Biochemist: The target is a Kutzneria protein annotated as a response regulator receiver, possibly just one domain of it, and the binder is a nanobody.

Target: MFSYGTHGFQEIDAQFLLLYTLVAQSALQSVGRARMAEEQIEQLRAAMESRAVIEQAKGILMAVRGLTDDQAFQELVAQSQRDNVKLRTVARRFVAMATGRVPGAKAGEGQ

Starting nanobody: QVQLQESGGGLVQAGGSLRLSCAASGSIYNIYMSGWYRQAPGKQRELVAAIKRDGKALYANSVKGRFTISRDNAANTVYLQMNSLKPEDTAVYYCNVVEDDILHGLEVYWGQGTQVTVSS

In silico complex, binder last:
Amino acid sequence: MFSYGTHGFQEIDAQFLLLYTLVAQSALQSVGRARMAEEQIEQLRAAMESRAVIEQAKGILMAVRGLTDDQAFQELVAQSQRDNVKLRTVARRFVAMATGRVPGAKAGEGQ
Amino acid sequence: QVQLQESGGGLVQAGGSLRLSCAASGSIYNIYMSGWYRQAPGKQRELVAAIKRDGKALYANSVKGRFTISRDNAANTVYLQMNSLKPEDTAVYYCNVVEDDILHGLEVYWGQGTQVTVSS
């Protein structure tokens, strides 16, 4: 319950304040959703890049060691377990050694 | 998020059989591959068998013809049937699952292991 102040806080002003608050809250929620969506897009991009490097590492193992596709994948998995690192990290290291690049260099440069 | 539990290990005489089970808890939506590895004392963990999404199996040469991997998709369970067991099969057996998560890429999950001991 609100009461009149001396100089202009009225029931209509309270209704405008409530409406403004609801609109502002909705706008803030929309910004939050956009940021979460942006984060999800970046996660997807990173996941696609990590899949690509795993396929590159498999291809190199197949060509250099005569492994089948499945054997190459299992070798990467085994190395991931031995080094206690993510599968994509093992793949990046292997590709870097095979191409002469330092692991973690800016992706998208050369090939 | 995904937890794997192996069961079915134990002590068995040479020539005997065991069936290992690996049950996955949690939500696994897109399995890329499942497998069994083993680790004997003082040795590195080595592949025993793997099964792909399409059902094709891969076996280590040392177990080919004796071990069979299979999968029950409805139960989210992978099995390893081990026949004609030898003392050199003695090891801790670990299952793994490779999930293809759209947002996180390929993720590998491991179980805690189950002991298999084959005595003469």
């Amino acid at each position: 319950m609100f009461s009149y102040g001396t100089h202009g806080f009225q029931e209509i002003d309270a209704q405008f304040l409530l409406l403004y608050t609801l609109v502002a809250q909705s706008a803030l929620q929309s910004v939050g959703r956009a940021r979460m969506a942006e984060e999800q897009i970046e996660q997807l991009r990173a996941a696609m890049e990590s899949r690509a490097v795993i396929e590159q590492a498999k291809g190199i193992l197949m060509a250099v060691r005569g492994l089948t596709d499945d054997q190459a994948f299992q070798e990467l998995v085994a190395q991931s377990q031995r080094d206690n690192v993510k599968l994509r990290t093992v793949a990046r290291r292997f590709v870097a050694m095979a191409t002469g690049r330092v692991p973690g260099a800016k992706a998208g440069e050369g090939q | 998020q995904v937890q794997l539990q192996e069961s079915g290990g134990g002590l068995v005489q040479a020539g005997g059989s065991l069936r290992l089970s690996c049950a996955a808890s949690g939500s696994i939506y897109n399995i890329y591959m499942s497998g069994w590895y083993r680790q004997a004392p003082g040795k590195q963990r080595e592949l025993v068998a793997a099964i792909k999404r399409d059902g094709k199996a891969l076996y280590a040469n040392s177990v080919k013809g004796r071990f069979t991997i299979s999968r029950d998709n409805a139960a989210n369970t992978v099995y390893l049937q081990m026949n004609s067991l030898k003392p050199e099969d003695t090891a801790v057996y670990y299952c793994n699952v490779v999930e293809d998560d759209i947002l996180h890429g390929l993720e590998v999950y491991w179980g805690q292991g189950t002991q298999v001991t084959v005595s003469s």

Where do they meet?

Structural biologist: On a mostly helical surface, where the target's hydrophobic L44, I54, F73 and L87 are accompanied by basic R51, K86 and R88, acidic D70 and several glutamines. Numbering runs sequentially along each chain, with no antibody scheme. All structures and binding outcomes here are computed predictions, not measurements.

Biochemist: With the starting design as the reference, what do D100Y and I102V in CDR3 do?

Structural biologist: They come out far behind in the prediction. Binder D100 forms a salt bridge with target R51, while I102 only grazes target L44, A47 and R51. Tyrosine cannot keep that charge pair, a plausible cause, but the variant has no reliable pose to inspect.

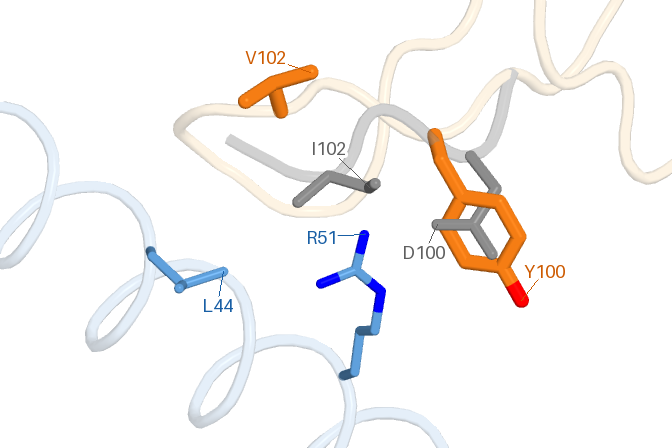
D100Y and I102V overlaid on the reference pose near target L44 and R51, with old side chains gray, new ones orange and target residues blue. Dashes in these pictures mark polar contacts in a single prediction; the text goes by what most predictions agree on, which may be fewer bonds.

Biochemist: What about L58Y in CDR2 with E107Q in CDR3?

Structural biologist: A large predicted loss. In the reference, L58 rests against target D70, and E107 pairs with target K86 and R88. The variant's placement is uncertain. Removing the negative charge may be responsible, though this trial cannot separate the substitutions.

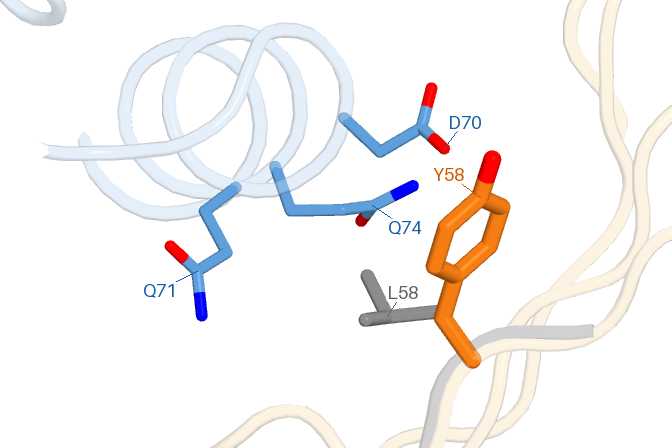
L58Y overlaid on the reference pose beside target D70, Q71 and Q74.

Biochemist: And I102L with L106R, both in CDR3?

Structural biologist: The pair is predicted to be neutral, so the reference stays. L106 lies against target I54, F73 and L87. Arginine keeps only I54 of these and bridges to target E55, but approaches the target's positive R51 and K58. L102 settles against target L44, while binder Y37 loses target A78. Gains and costs may cancel.

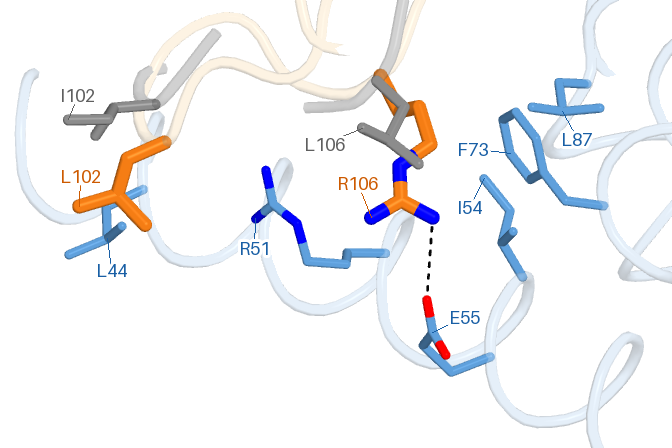
L106R and I102L with target L44, R51, I54, E55, F73 and L87.

Biochemist: How does L58R with L106A fare?

Structural biologist: It is predicted to bind much more weakly, with no dependable pose. Alanine probably cannot span the hydrophobic patch that L106 covers. Arginine replaces the leucine beside target D70, but any attraction there fails to rescue the pair.

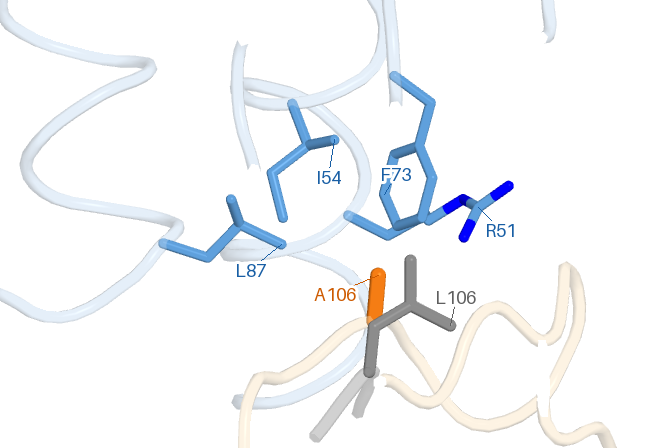
L106A with target R51, I54, F73 and L87.

Biochemist: Suppose Y32L in CDR1 comes with D101L in CDR3.

Structural biologist: That is predicted to be strongly deleterious. Y32 leans on target F73, and D101 has a backbone hydrogen bond with target R51. Either interaction could be disturbed, but the leucines cannot be placed with confidence.

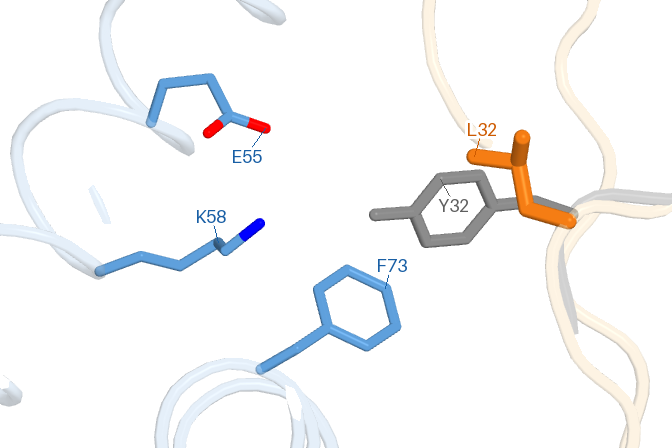
Y32L overlaid on the reference pose near target E55, K58 and F73.

Biochemist: What happens with I102P and L106V?

Structural biologist: They come out behind in the prediction. Proline brushes the same target residues as isoleucine. Valine keeps target I54 and L87 but no longer reaches F73, making its shorter side chain the likelier cause.

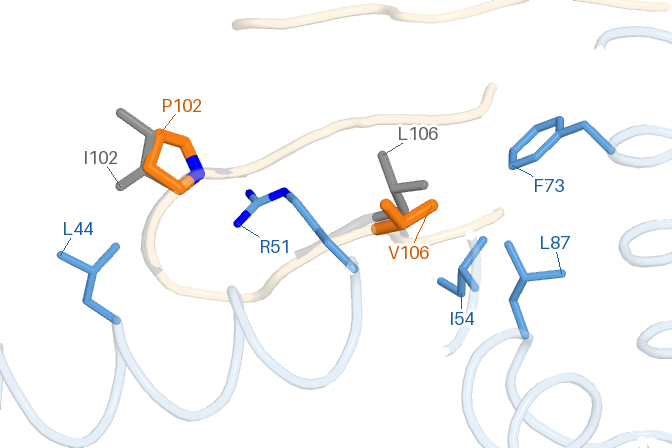
L106V and I102P with target L44, R51, I54, F73 and L87.

Biochemist: And D100S by itself?

Structural biologist: The predicted loss is large, and no convincing pose emerges. Both small serine and bulky tyrosine now accompany losses here, suggesting that what matters is aspartate's charge pairing with target R51.

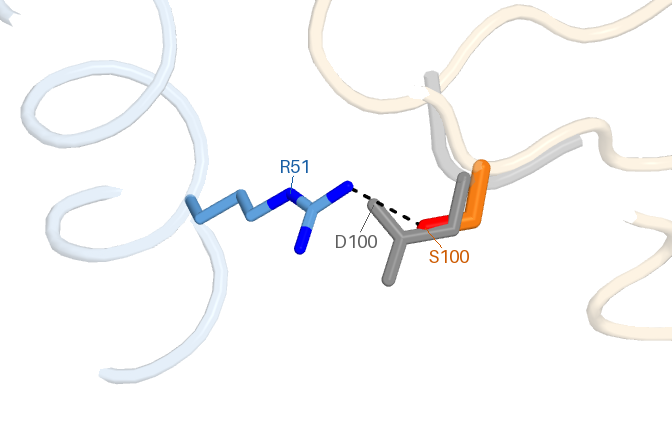
D100S beside target R51.

Biochemist: What does Y32W do alone?

Structural biologist: It falls far behind in the prediction. The larger ring may fit poorly where tyrosine meets target F73, although the variant's pose is too uncertain to show that.

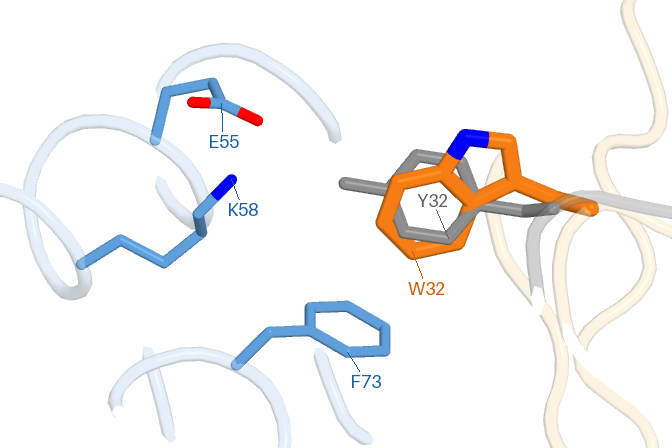
Y32W with target E55, K58 and F73.

Biochemist: How about N30S in CDR1 with I102P?

Structural biologist: A predicted gain, and both substitutions enter the reference. Neither asparagine nor serine at binder position 30 touches the target consistently. Proline, like isoleucine, skims target L44, A47 and R51, and binder Y37 loses target A78. These contacts do not explain the gain. Proline might steady the loop, but neither substitution is isolated.

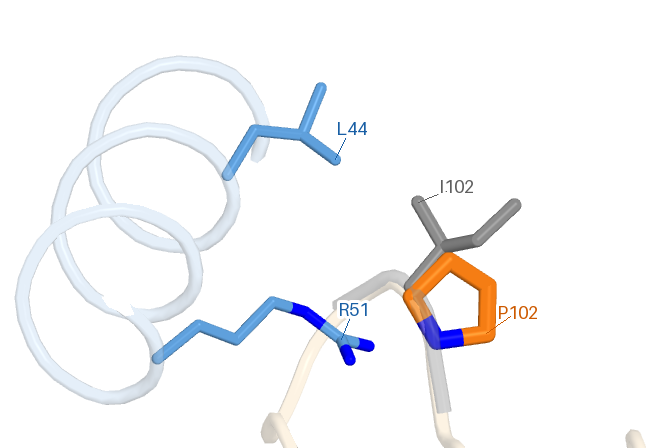
I102P near target L44 and R51.

Biochemist: From that reference, what do Y32W and P102V give?

Structural biologist: The variant is predicted to bind more weakly. Tryptophan keeps tyrosine's contact with target F73. Valine gives up proline's faint touch on target R51, and neighbouring binder L103 loses target L44. A shifted CDR3 could contribute, as could the tryptophan.

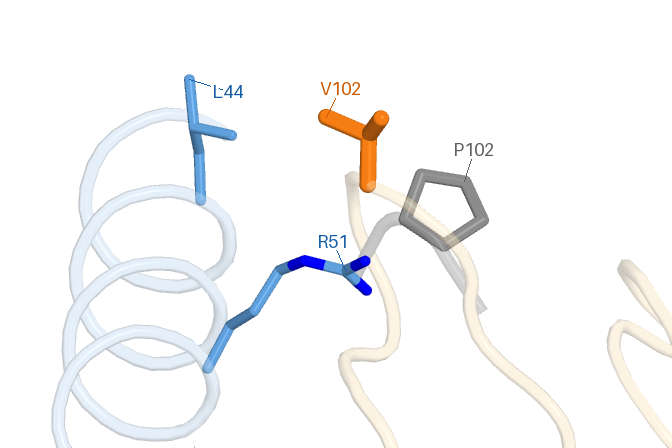
P102V near target L44 and R51.

Biochemist: And Y32H together with L103F in CDR3?

Structural biologist: This pair comes out ahead in the prediction and becomes the reference. Histidine preserves the contact with target F73 using a smaller ring. Phenylalanine keeps leucine's contact with target L44 and adds Q43. Broader coverage of that helix may help, though the credit belongs to the pair.

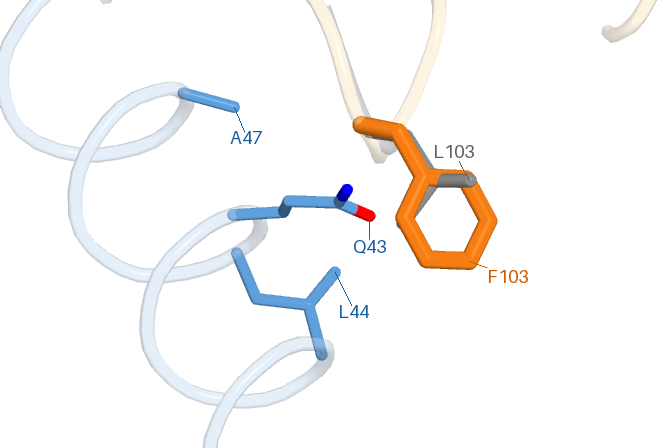
L103F with target Q43, L44 and A47.

Biochemist: What about V98Y and G105D in CDR3?

Structural biologist: They are predicted to be highly deleterious. Tyrosine keeps valine's contact with target F73 and adds L87. Where glycine grazes target A47, aspartate bridges to target R88. Contacts also appear with target R51, Q71 and Q74. However, binder H32 loses target F73, binder E107 loses target R88, and binder V108 loses target L87. The new side chains seem to take over partners that are already engaged.

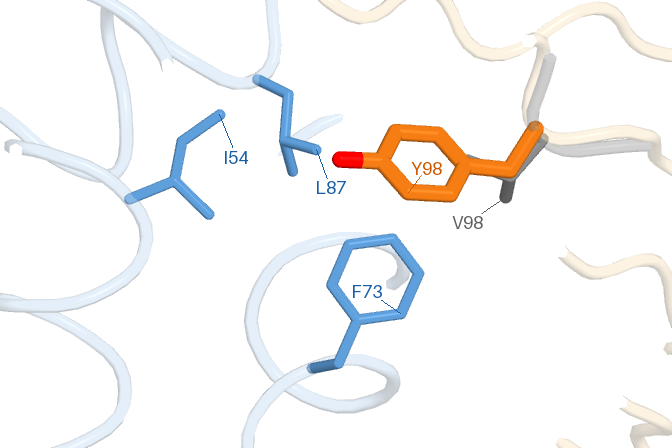
V98Y with target I54, F73 and L87.

Biochemist: How does M33L in CDR1 do with L58P?

Structural biologist: The prediction puts it far behind, without a trustworthy pose. In the reference, M33 touches target F73 and L58 touches target D70. Proline might distort the CDR2 backbone, or branched leucine might fit badly; the trial cannot distinguish them.

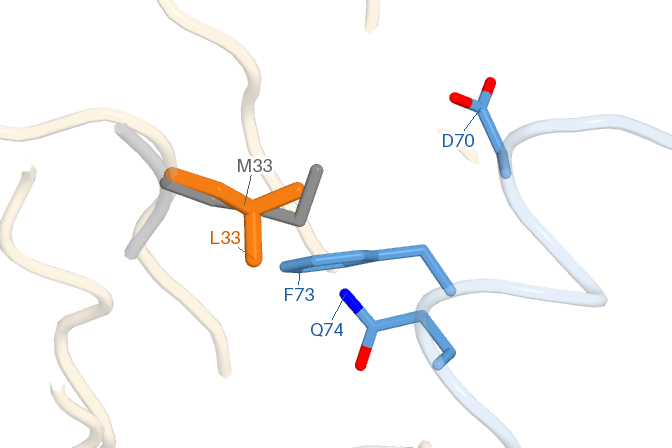
M33L with target D70, F73 and Q74.

Biochemist: And G105D paired with P102L?

Structural biologist: A large predicted loss. Leucine, like proline, makes only glancing contacts. D105 hydrogen-bonds to target S50 and bridges to target R88, while binder E107 loses R88 and binder L106 loses target I54. Both G105D variants break the same bridge, suggesting that the two acids compete for one arginine.

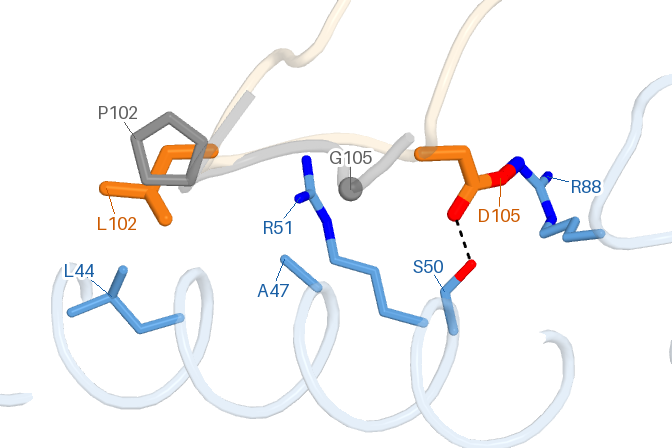
G105D and P102L with target L44, A47, S50, R51 and R88.

Biochemist: What does E107Y do on its own?

Structural biologist: It is predicted to bind far more weakly. Glutamate's salt bridges to target K86 and R88 disappear, and tyrosine scarcely reaches K86. An uncharged ring seems a poor partner for this basic patch.

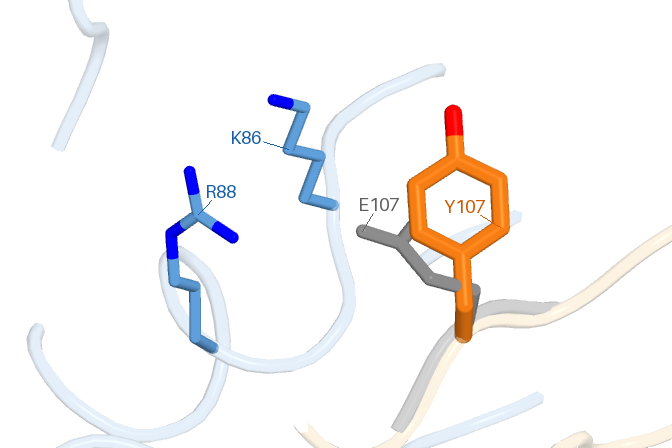
E107Y beside target K86 and R88.

Biochemist: And E107D?

Structural biologist: The prediction is essentially unchanged, so the reference keeps glutamate. Aspartate retains both bridges, and binder V108 gains target V77. Taken with the glutamine and tyrosine variants, this suggests that charge matters more here than length.

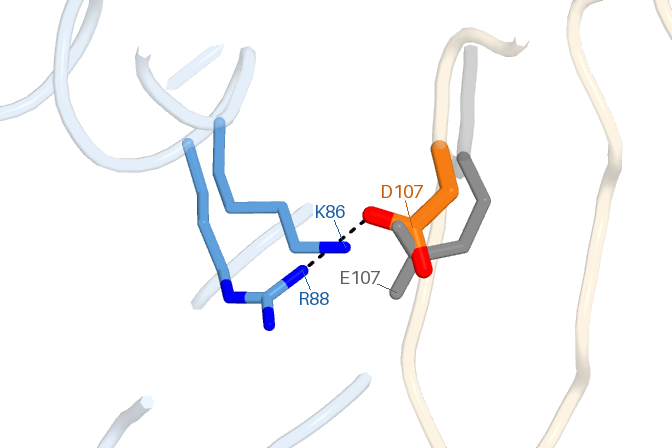
E107D beside target K86 and R88.

Biochemist: What comes of M33T?

Structural biologist: It is predicted to be beneficial and joins the reference. Threonine still touches target F73, and the new contacts arise in CDR2: binder A50 meets target Q74, binder K56 bridges to target D70, and binder L58 reaches target Q71. The shorter side chain may let CDR2 settle closer to the helix.

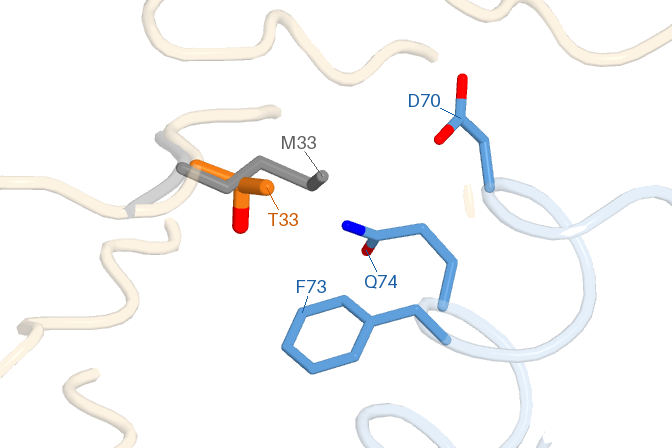
M33T with target D70, F73 and Q74.

Biochemist: Which design is best overall?

Structural biologist: The one carrying N30S, Y32H, M33T, I102P and L103F. It comes out far ahead of the start in the prediction, with a confidently modelled interface.

Final nanobody: QVQLQESGGGLVQAGGSLRLSCAASGSIYSIHTSGWYRQAPGKQRELVAAIKRDGKALYANSVKGRFTISRDNAANTVYLQMNSLKPEDTAVYYCNVVEDDPFHGLEVYWGQGTQVTVSS

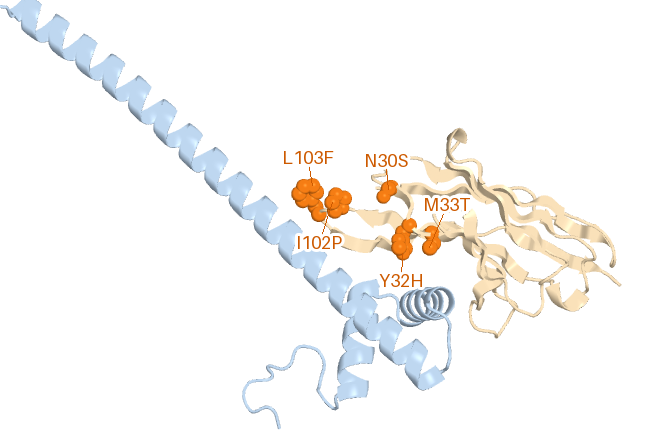
The final complex, with the target pale blue, the binder pale orange and side chains that differ from the start as orange spheres.

Biochemist: So what does this target want from a binder?

Structural biologist: The predictions favor acids facing its basic residues: aspartate at binder position 100 for target R51, and glutamate or aspartate at 107 for target K86 and R88. Around target F73, they favor modestly sized side chains, namely binder H32, T33 and V98, with L106 also spanning target I54 and L87. Arginine at 106 is tolerated alongside I102L. Binder P102 and F103 appear to suit the helix bearing target L44, though each gains only as part of a pair.

In the final model, binder K52 and K56 pair with target D70, while framework Y37, L47 and W110 meet the target's stretch from Q74 to Q81, but no trial varies these residues.

The predictions argue against removing the charge at binder 100 or 107, and against tryptophan at 32. Less certainly, because the evidence comes from paired substitutions, they disfavor shortening L106, replacing L58, and adding tyrosine at 98 or aspartate at 105, where new contacts come with the loss of existing ones.